Shaping a helical minibinder against a bacterial acyl carrier protein

The site studied here, on a bacterial acyl carrier protein, mixes exposed nonpolar side chains with many carboxylates. A binder must cover the former without stripping water from charges that it cannot pair. All structures and binding verdicts below came from computation, and none from experiment.

Target sequence: MSLATRSDVEGAVINVANDMVAGWDIELPNGINAETRLMEDLSFESIDVVQFAVAIEQAVDRKGLPFEKLFMKDGEYVDDVELREVSEFLCRELGVH

Starting binder, 79 residues in three helices: PPSSINMEEAERAYERLVRLAREIMRLMAEIRSGGAESSREARAELIRYVLEFAELLRNEDVREYILELLAARRRERRR

Co-folded model of the target and the binder:
Amino acid sequence: MSLATRSDVEGAVINVANDMVAGWDIELPNGINAETRLMEDLSFESIDVVQFAVAIEQAVDRKGLPFEKLFMKDGEYVDDVELREVSEFLCRELGVH
Amino acid sequence: PPSSINMEEAERAYERLVRLAREIMRLMAEIRSGGAESSREARAELIRYVLEFAELLRNEDVREYILELLAARRRERRR
Repeated sequence: MSLATRSDVEGAVINVANDMVAGWDIELPNGINAETRLMEDLSFESIDVVQFAVAIEQAVDRKGLPFEKLFMKDGEYVDDVELREVSEFLCRELGVH
Repeated sequence: PPSSINMEEAERAYERLVRLAREIMRLMAEIRSGGAESSREARAELIRYVLEFAELLRNEDVREYILELLAARRRERRR
């Protein structure tokens, strides 16, 4: 898989999210996009968070990504994340501009 | 090493990961609804749990177990 651009990384994240919720009974009138939130829009539960983390690592071919940085930025709590924020986190960890 | 032992360890670690994720989500909700004092204690606990979560994900047997669960999930959709 080639993740050469920020757009490529965002596409990969959206693809993982689509795969995770395939067949779920959720209403997403605008589909899944960069503004879609994991908790509020996709209704992720604890088991989904675990599987999402691994699915993301599989999609970007990395291990041990510091997911604490995604949800806790420098000691600051975030209560939800958008797929854009997941993508931006990955771009930073992967060195994609 | 026997594969049944590795599977039991991976399954226990997966269950711990799910439990950690549940506690993380509970703490996030508590911080959202709570006052400043509960926020500080909950944030400290949240950081601990997130770090343990990340540590467990470094275990290759755990990752392989979860990847198998993901593959099964995908197979159930396609049949």

At each step the best design so far, called the reference, was edited and the variant compared with it. Residues of the acyl carrier protein are labelled "target", and all others belong to the binder.

Step 1. L17W replaced a helix 1 leucine that rested against target V50. The variant ranked far worse and could not be placed on the target with confidence. The bulky indole probably did not fit the space that leucine had occupied.

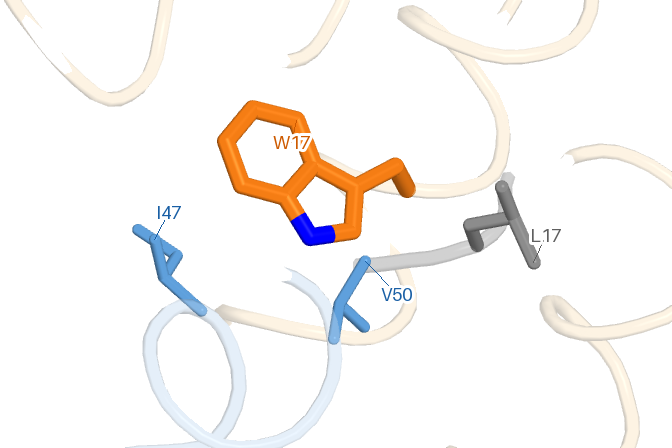
L17W near target I47 and V50, with the old side chain in gray, the new one in orange and target residues in blue. These views use one predicted model apiece and draw its polar contacts as dashes; the description keeps to bonds found in a majority of the models.

Step 2. A54N/R58A altered helix 2, where A54 grazed target E68 and R58 lay against target G64. The pair ranked better and became the reference. N54 hydrogen-bonded to target E68, while A58 made no lasting contact. On helix 1, R22 gained a backbone hydrogen bond with target S46, and M25 lost contact with target E45 and S46. An amide donor suits a carboxylate, although removing the arginine may also have contributed.

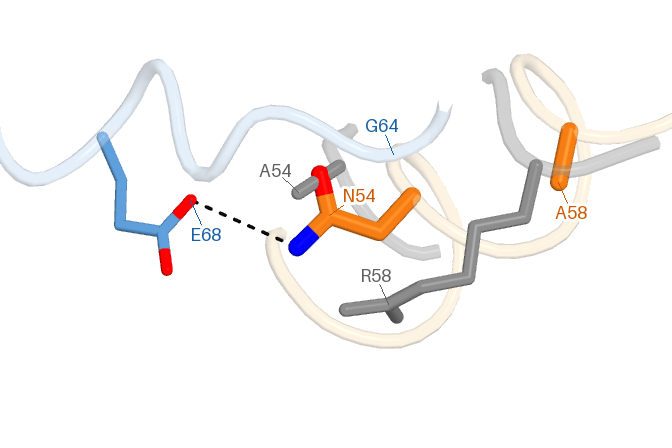
A54N/R58A shown with target G64 and E68.

Step 3. R43N/R73W exchanged arginines on helices 2 and 3, which in this reference only brushed target Y77 and Q51, respectively. Predicted affinity fell sharply. The replacements touched the same partners just as lightly, and R22 lost its bond with target S46. These small changes hardly explained the result, though losing two positive charges beside an acidic protein may have mattered.

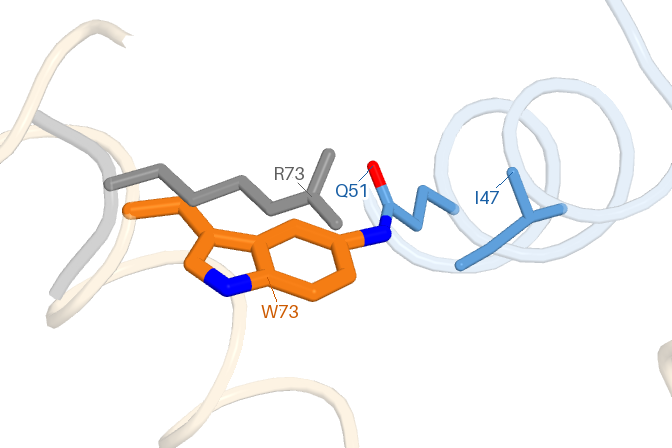
R73W beside target I47 and Q51.

Step 4. R22H/L67F changed the helix 1 arginine bonded to target S46 and a helix 3 leucine lying on target V54 and Q58. The variant scored far below the reference. H22 preserved the backbone hydrogen bond, but F67 retained only target Q58, and R32 lost a salt bridge to target D79. The rigid ring may have been unable to follow leucine onto the valine, though its effect was not separated from that of H22.

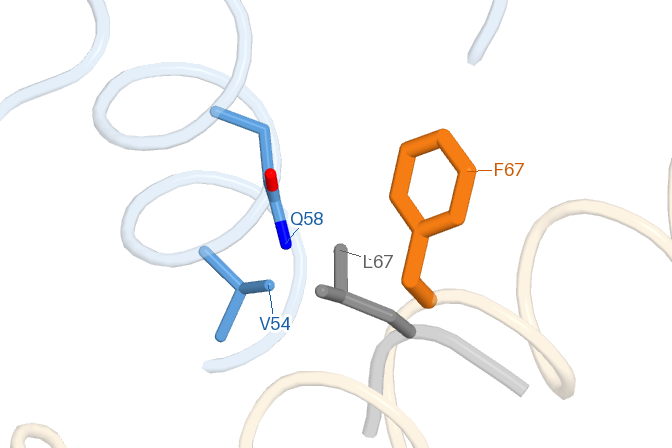
L67F with target V54 and Q58.

Step 5. M28L/A29K edited neighbours on helix 1: M28 contacted target F71 and Y77, and A29 had no regular partner. The variant came out ahead in the prediction, and both edits were carried forward. L28 kept both aromatic contacts and added target D79, which K29 also reached. A21 now met target V49 and M25 regained target E45 and S46, while the contacts of Y14 with target I47 and R22 with target S46 lapsed. A branched hydrophobe by the rings and a cation near the aspartate plausibly seated the helix better.

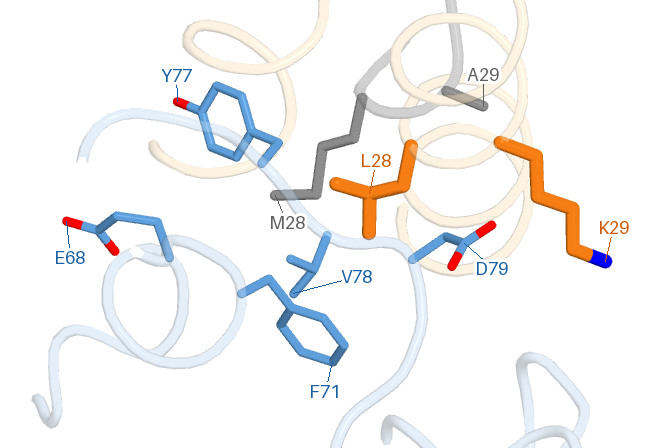
M28L/A29K among target E68, F71, Y77, V78 and D79.

Step 6. R32K/R74K shortened two basic side chains, R32 on helix 1 against target D79 and R74 on helix 3 in a salt bridge with target D19. The pair was predicted to be tolerated but gave no advantage, so the reference stood. K32 formed a salt bridge with target D79, whereas K74 scarcely reached target D19. R77 also lost its bridge to that aspartate, and R73 its bond to the target M20 backbone. Gains and losses may have cancelled.

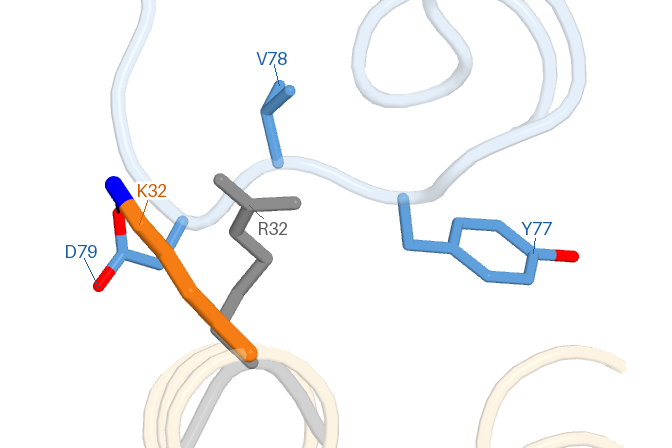
R32K next to target Y77, V78 and D79.

Step 7. R32K was then made alone, again replacing the arginine against target D79. It scored level with the reference and was not kept. The lysine again formed the salt bridge, which suggested that this ion pair added little. R74K, by comparison with step 6, also appeared to cost little.

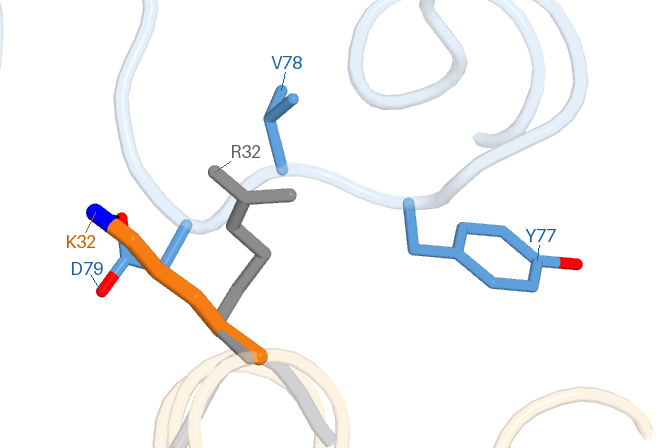
The single edit R32K with target Y77, V78 and D79.

Step 8. L28M/N54A restored two starting residues, removing the leucine on target F71, Y77 and D79 and the asparagine bonded to target E68. The combination was predicted to be severely damaging. M28 held the rings but traded target D79 for V78, and A54 had no stable partner. A21 and M25 lost target V49 and E45, respectively, although R73 gained a salt bridge to target D48. Both the missing hydrogen bond and a shifted helix 1 were plausible causes.

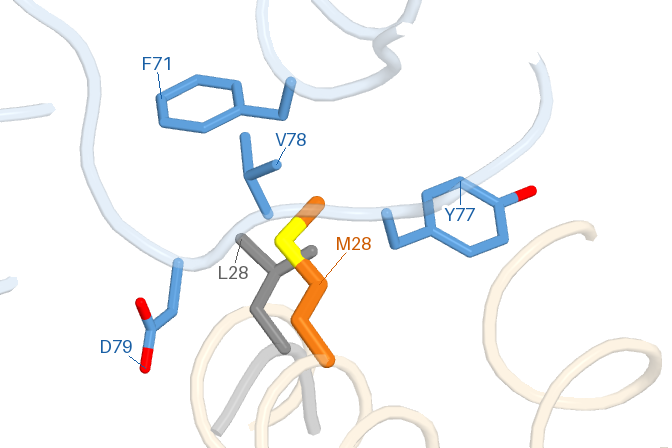
L28M against target F71, Y77, V78 and D79.

Step 9. R32E/L67F reversed the charge beside target D79 and again replaced the leucine on target V54 and Q58. It ranked worse. E32 brought one carboxylate close to another, and both F67 and L57 lost target V54. Charge repulsion and poorer coverage of the valine could each have been responsible.

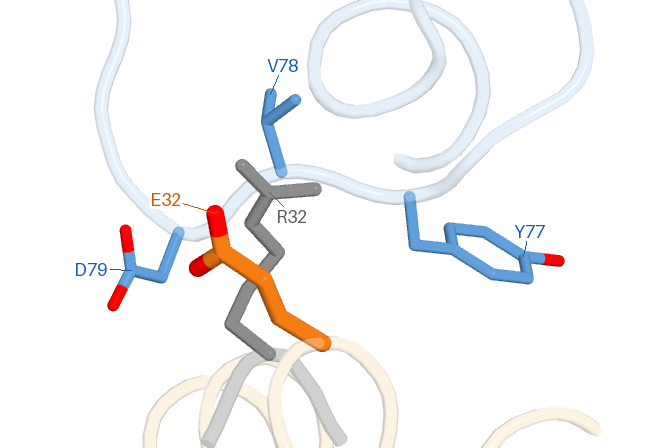
R32E facing target Y77, V78 and D79.

Step 10. L28Q/R73A substituted the leucine on target F71, Y77 and D79 and the arginine that hydrogen-bonded to target Q51 and the target M20 backbone. Predicted affinity fell steeply. Q28 retained only target Y77, A73 made no consistent contact, and A21 and M25 again slipped from target V49 and E45. A polar amide was probably a poor cover for the aromatic patch, and alanine could not replace the arginine's bonds.

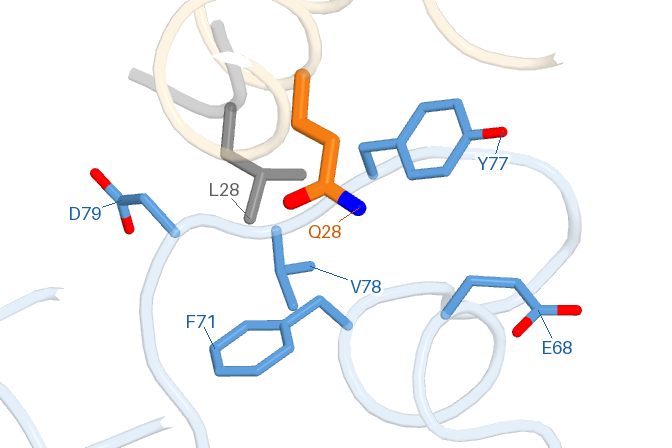
L28Q with target E68, F71, Y77, V78 and D79.

Step 11. N54P/E60Q replaced the hydrogen-bond donor to target E68 and a helix 3 glutamate paired with target K63. The variant came out far behind in the prediction, with no reliable binding arrangement. Proline lacks a backbone NH and may have distorted helix 2, while glutamine gave up the charge needed for the salt bridge.

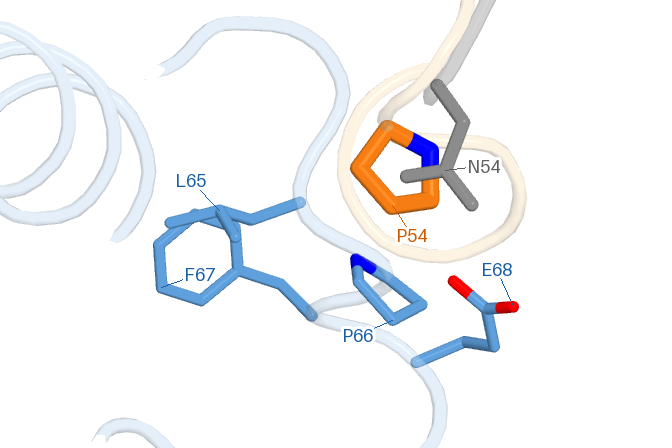
N54P near target L65, P66, F67 and E68.

Step 12. L28M/A36N changed the leucine on target F71, Y77 and D79 together with a loop alanine that skimmed target E76. It scored below the reference. M28 kept the rings but exchanged target D79 for E68, and N36 found no steady partner. Helix 1 regained some earlier contacts, but A21 left target V49 and M25 moved from target E45 and S46 to F71. Flexible methionine may have positioned this helix less well than leucine, although A36N could have contributed.

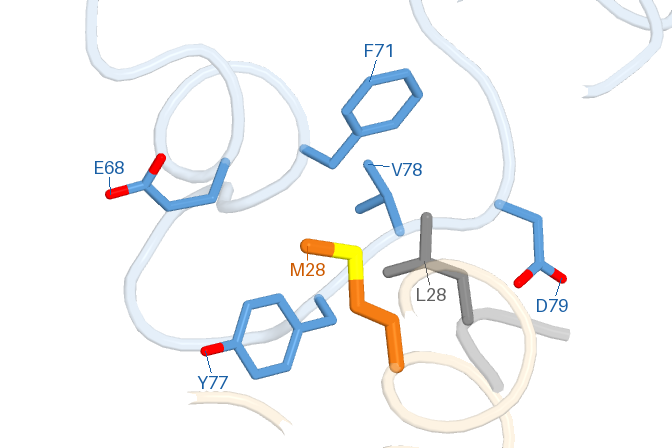
L28M surrounded by target E68, F71, Y77, V78 and D79.

Step 13. L28V/L69Y altered the same leucine and a helix 3 residue in marginal contact with target Q51. Predicted affinity fell. V28 touched target Y77, V78 and D79 but missed F71, and Y69 remained marginal. The A21 and M25 contacts with target V49 and E45 disappeared again, as did that of L57 with target V54. Valine was probably too short to span both rings, and it is also less suited to a helix.

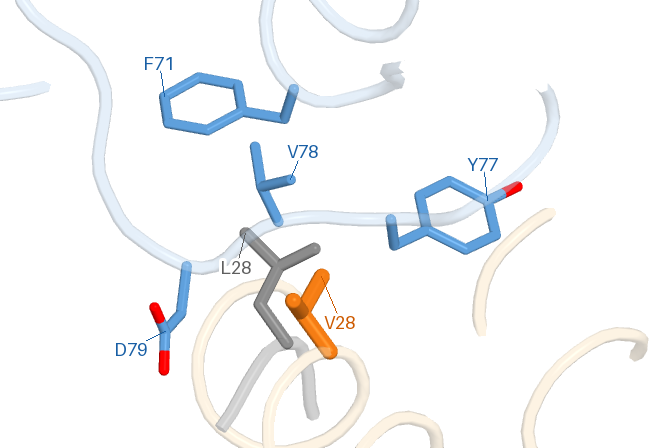
L28V beside target F71, Y77, V78 and D79.

Step 14. R22K/R43F replaced R22, now only just touching target S46, and R43, now salt-bridged to target E76. The pair ranked worse. K22 stayed peripheral, and F43 lay against target Y77 with no means of pairing the glutamate. A21 also lost target V49, and R77 its bridge to target D19. The aromatic contact apparently did not repay these losses.

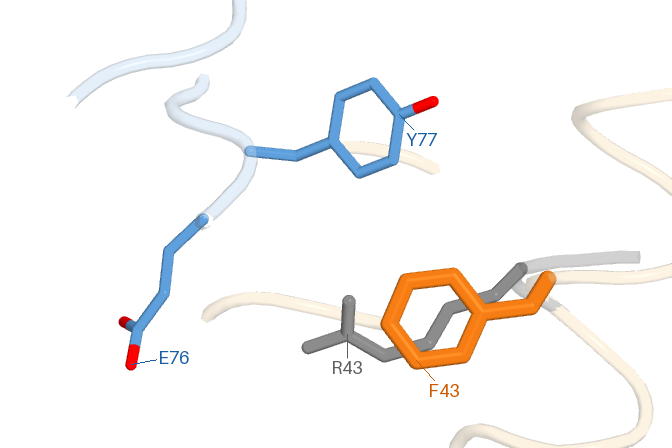
R43F with target E76 and Y77.

Step 15. R32Q neutralized the side chain lying against target D79. Predicted affinity was essentially unchanged, and the reference was retained. Glutamine made the same contact, implying that positive charge was dispensable at this position.

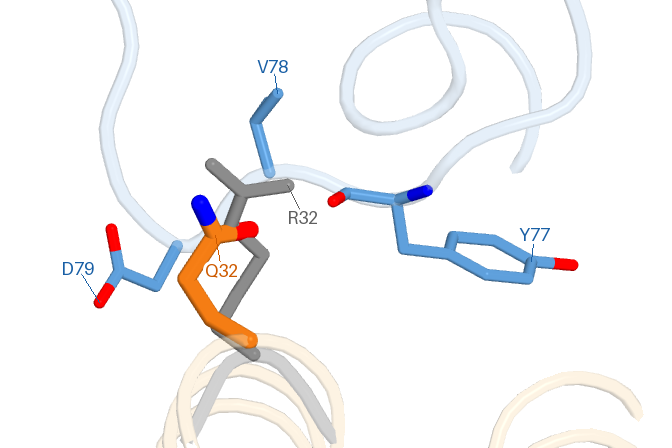
R32Q alongside target Y77, V78 and D79.

Step 16. I66M replaced a helix 3 isoleucine seated on target Q51 and V54. This single edit was predicted to be highly damaging. M66 kept target V54 but moved from target Q51 to V50. R73 and R77 lost their hydrogen bonds to the backbone of target M20 and D19, reaching target D48 and W24 instead. The compact, branched isoleucine had probably held the end of helix 3 in register.

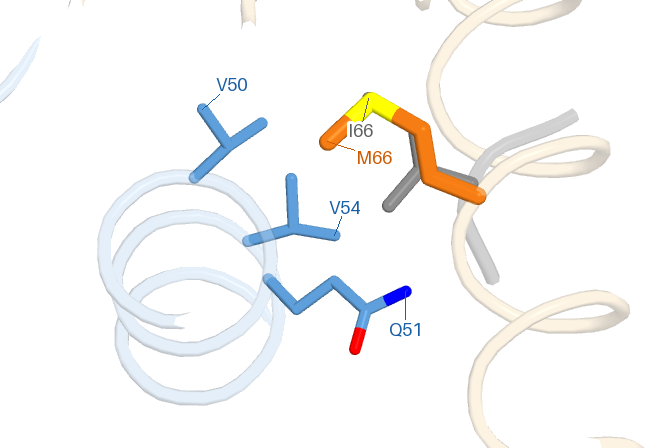
I66M against target V50, Q51 and V54.

Step 17. R32K/E76R changed the arginine against target D79 and a helix 3 glutamate with no persistent target contact. The variant ranked about equal and was not adopted. K32 again bridged to target D79, F53 picked up target A53, and R76 remained unengaged. Added positive charge without a partner seemed to offer little.

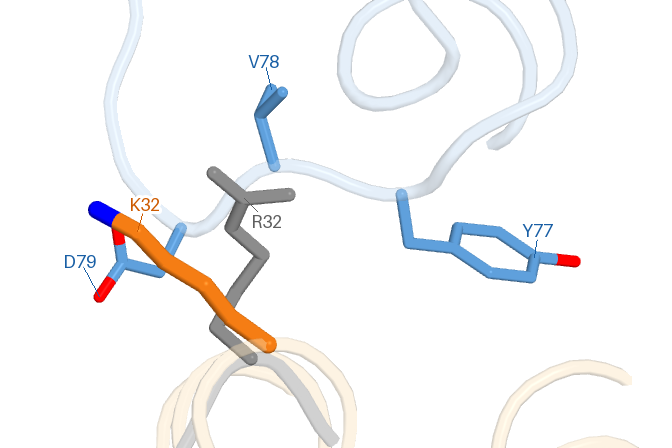
R32K in the setting of target Y77, V78 and D79.

Step 18. V50F enlarged a helix 2 residue that touched only target E68. It scored above the reference and replaced it. F50 reached target F67 and F71 as well as E68, and both F53 and L57 gained target A53. L70 lost target A55, and R73 its bond to the target M20 backbone. The ring probably filled space beside the two target phenylalanines that valine had left open.

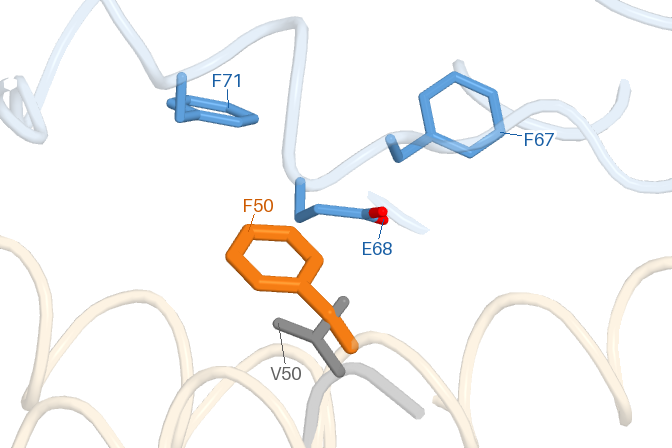
V50F with target F67, E68 and F71.

The best design overall carried M28L/A29K/V50F/A54N/R58A. It ranked far better than the starting binder, and its interface was predicted with confidence.

Final sequence: PPSSINMEEAERAYERLVRLAREIMRLLKEIRSGGAESSREARAELIRYFLEFNELLANEDVREYILELLAARRRERRR

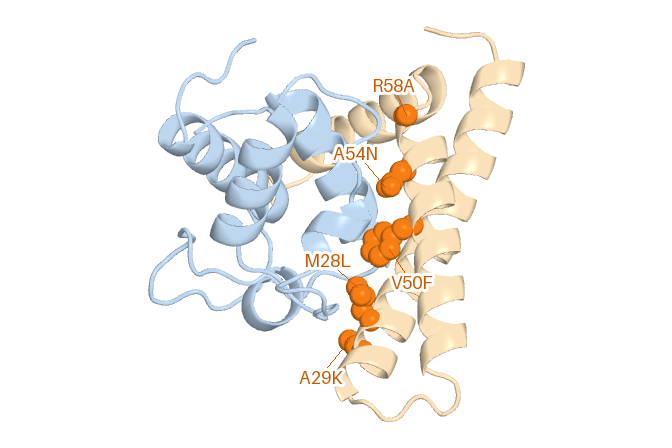
The whole final complex, with the target in pale blue, the binder in pale orange and side chains that differ from the start as orange spheres.

The predictions favored a binder that covered the target's aromatic patch, with phenylalanine at position 50 against target F67 and F71 and leucine at 28 across target F71 and Y77. Methionine, valine and glutamine at 28 all fared worse, although each was tested alongside another edit. Along the target helix bearing V50 and V54, the predictions favored aliphatic residues: L17 and I66, where single edits were very costly, and probably L67.

Among polar positions, the evidence came mostly from paired edits. It favored an asparagine at 54 to hydrogen-bond with target E68, a lysine at 29 near target D79, and retention of R43 and R73. Position 32 accepted arginine, lysine or glutamine, and position 74 tolerated lysine. The predictions argued most directly against tryptophan at 17 and methionine at 66, and more tentatively against phenylalanine at 67, proline within helix 2 and a carboxylate facing target D79.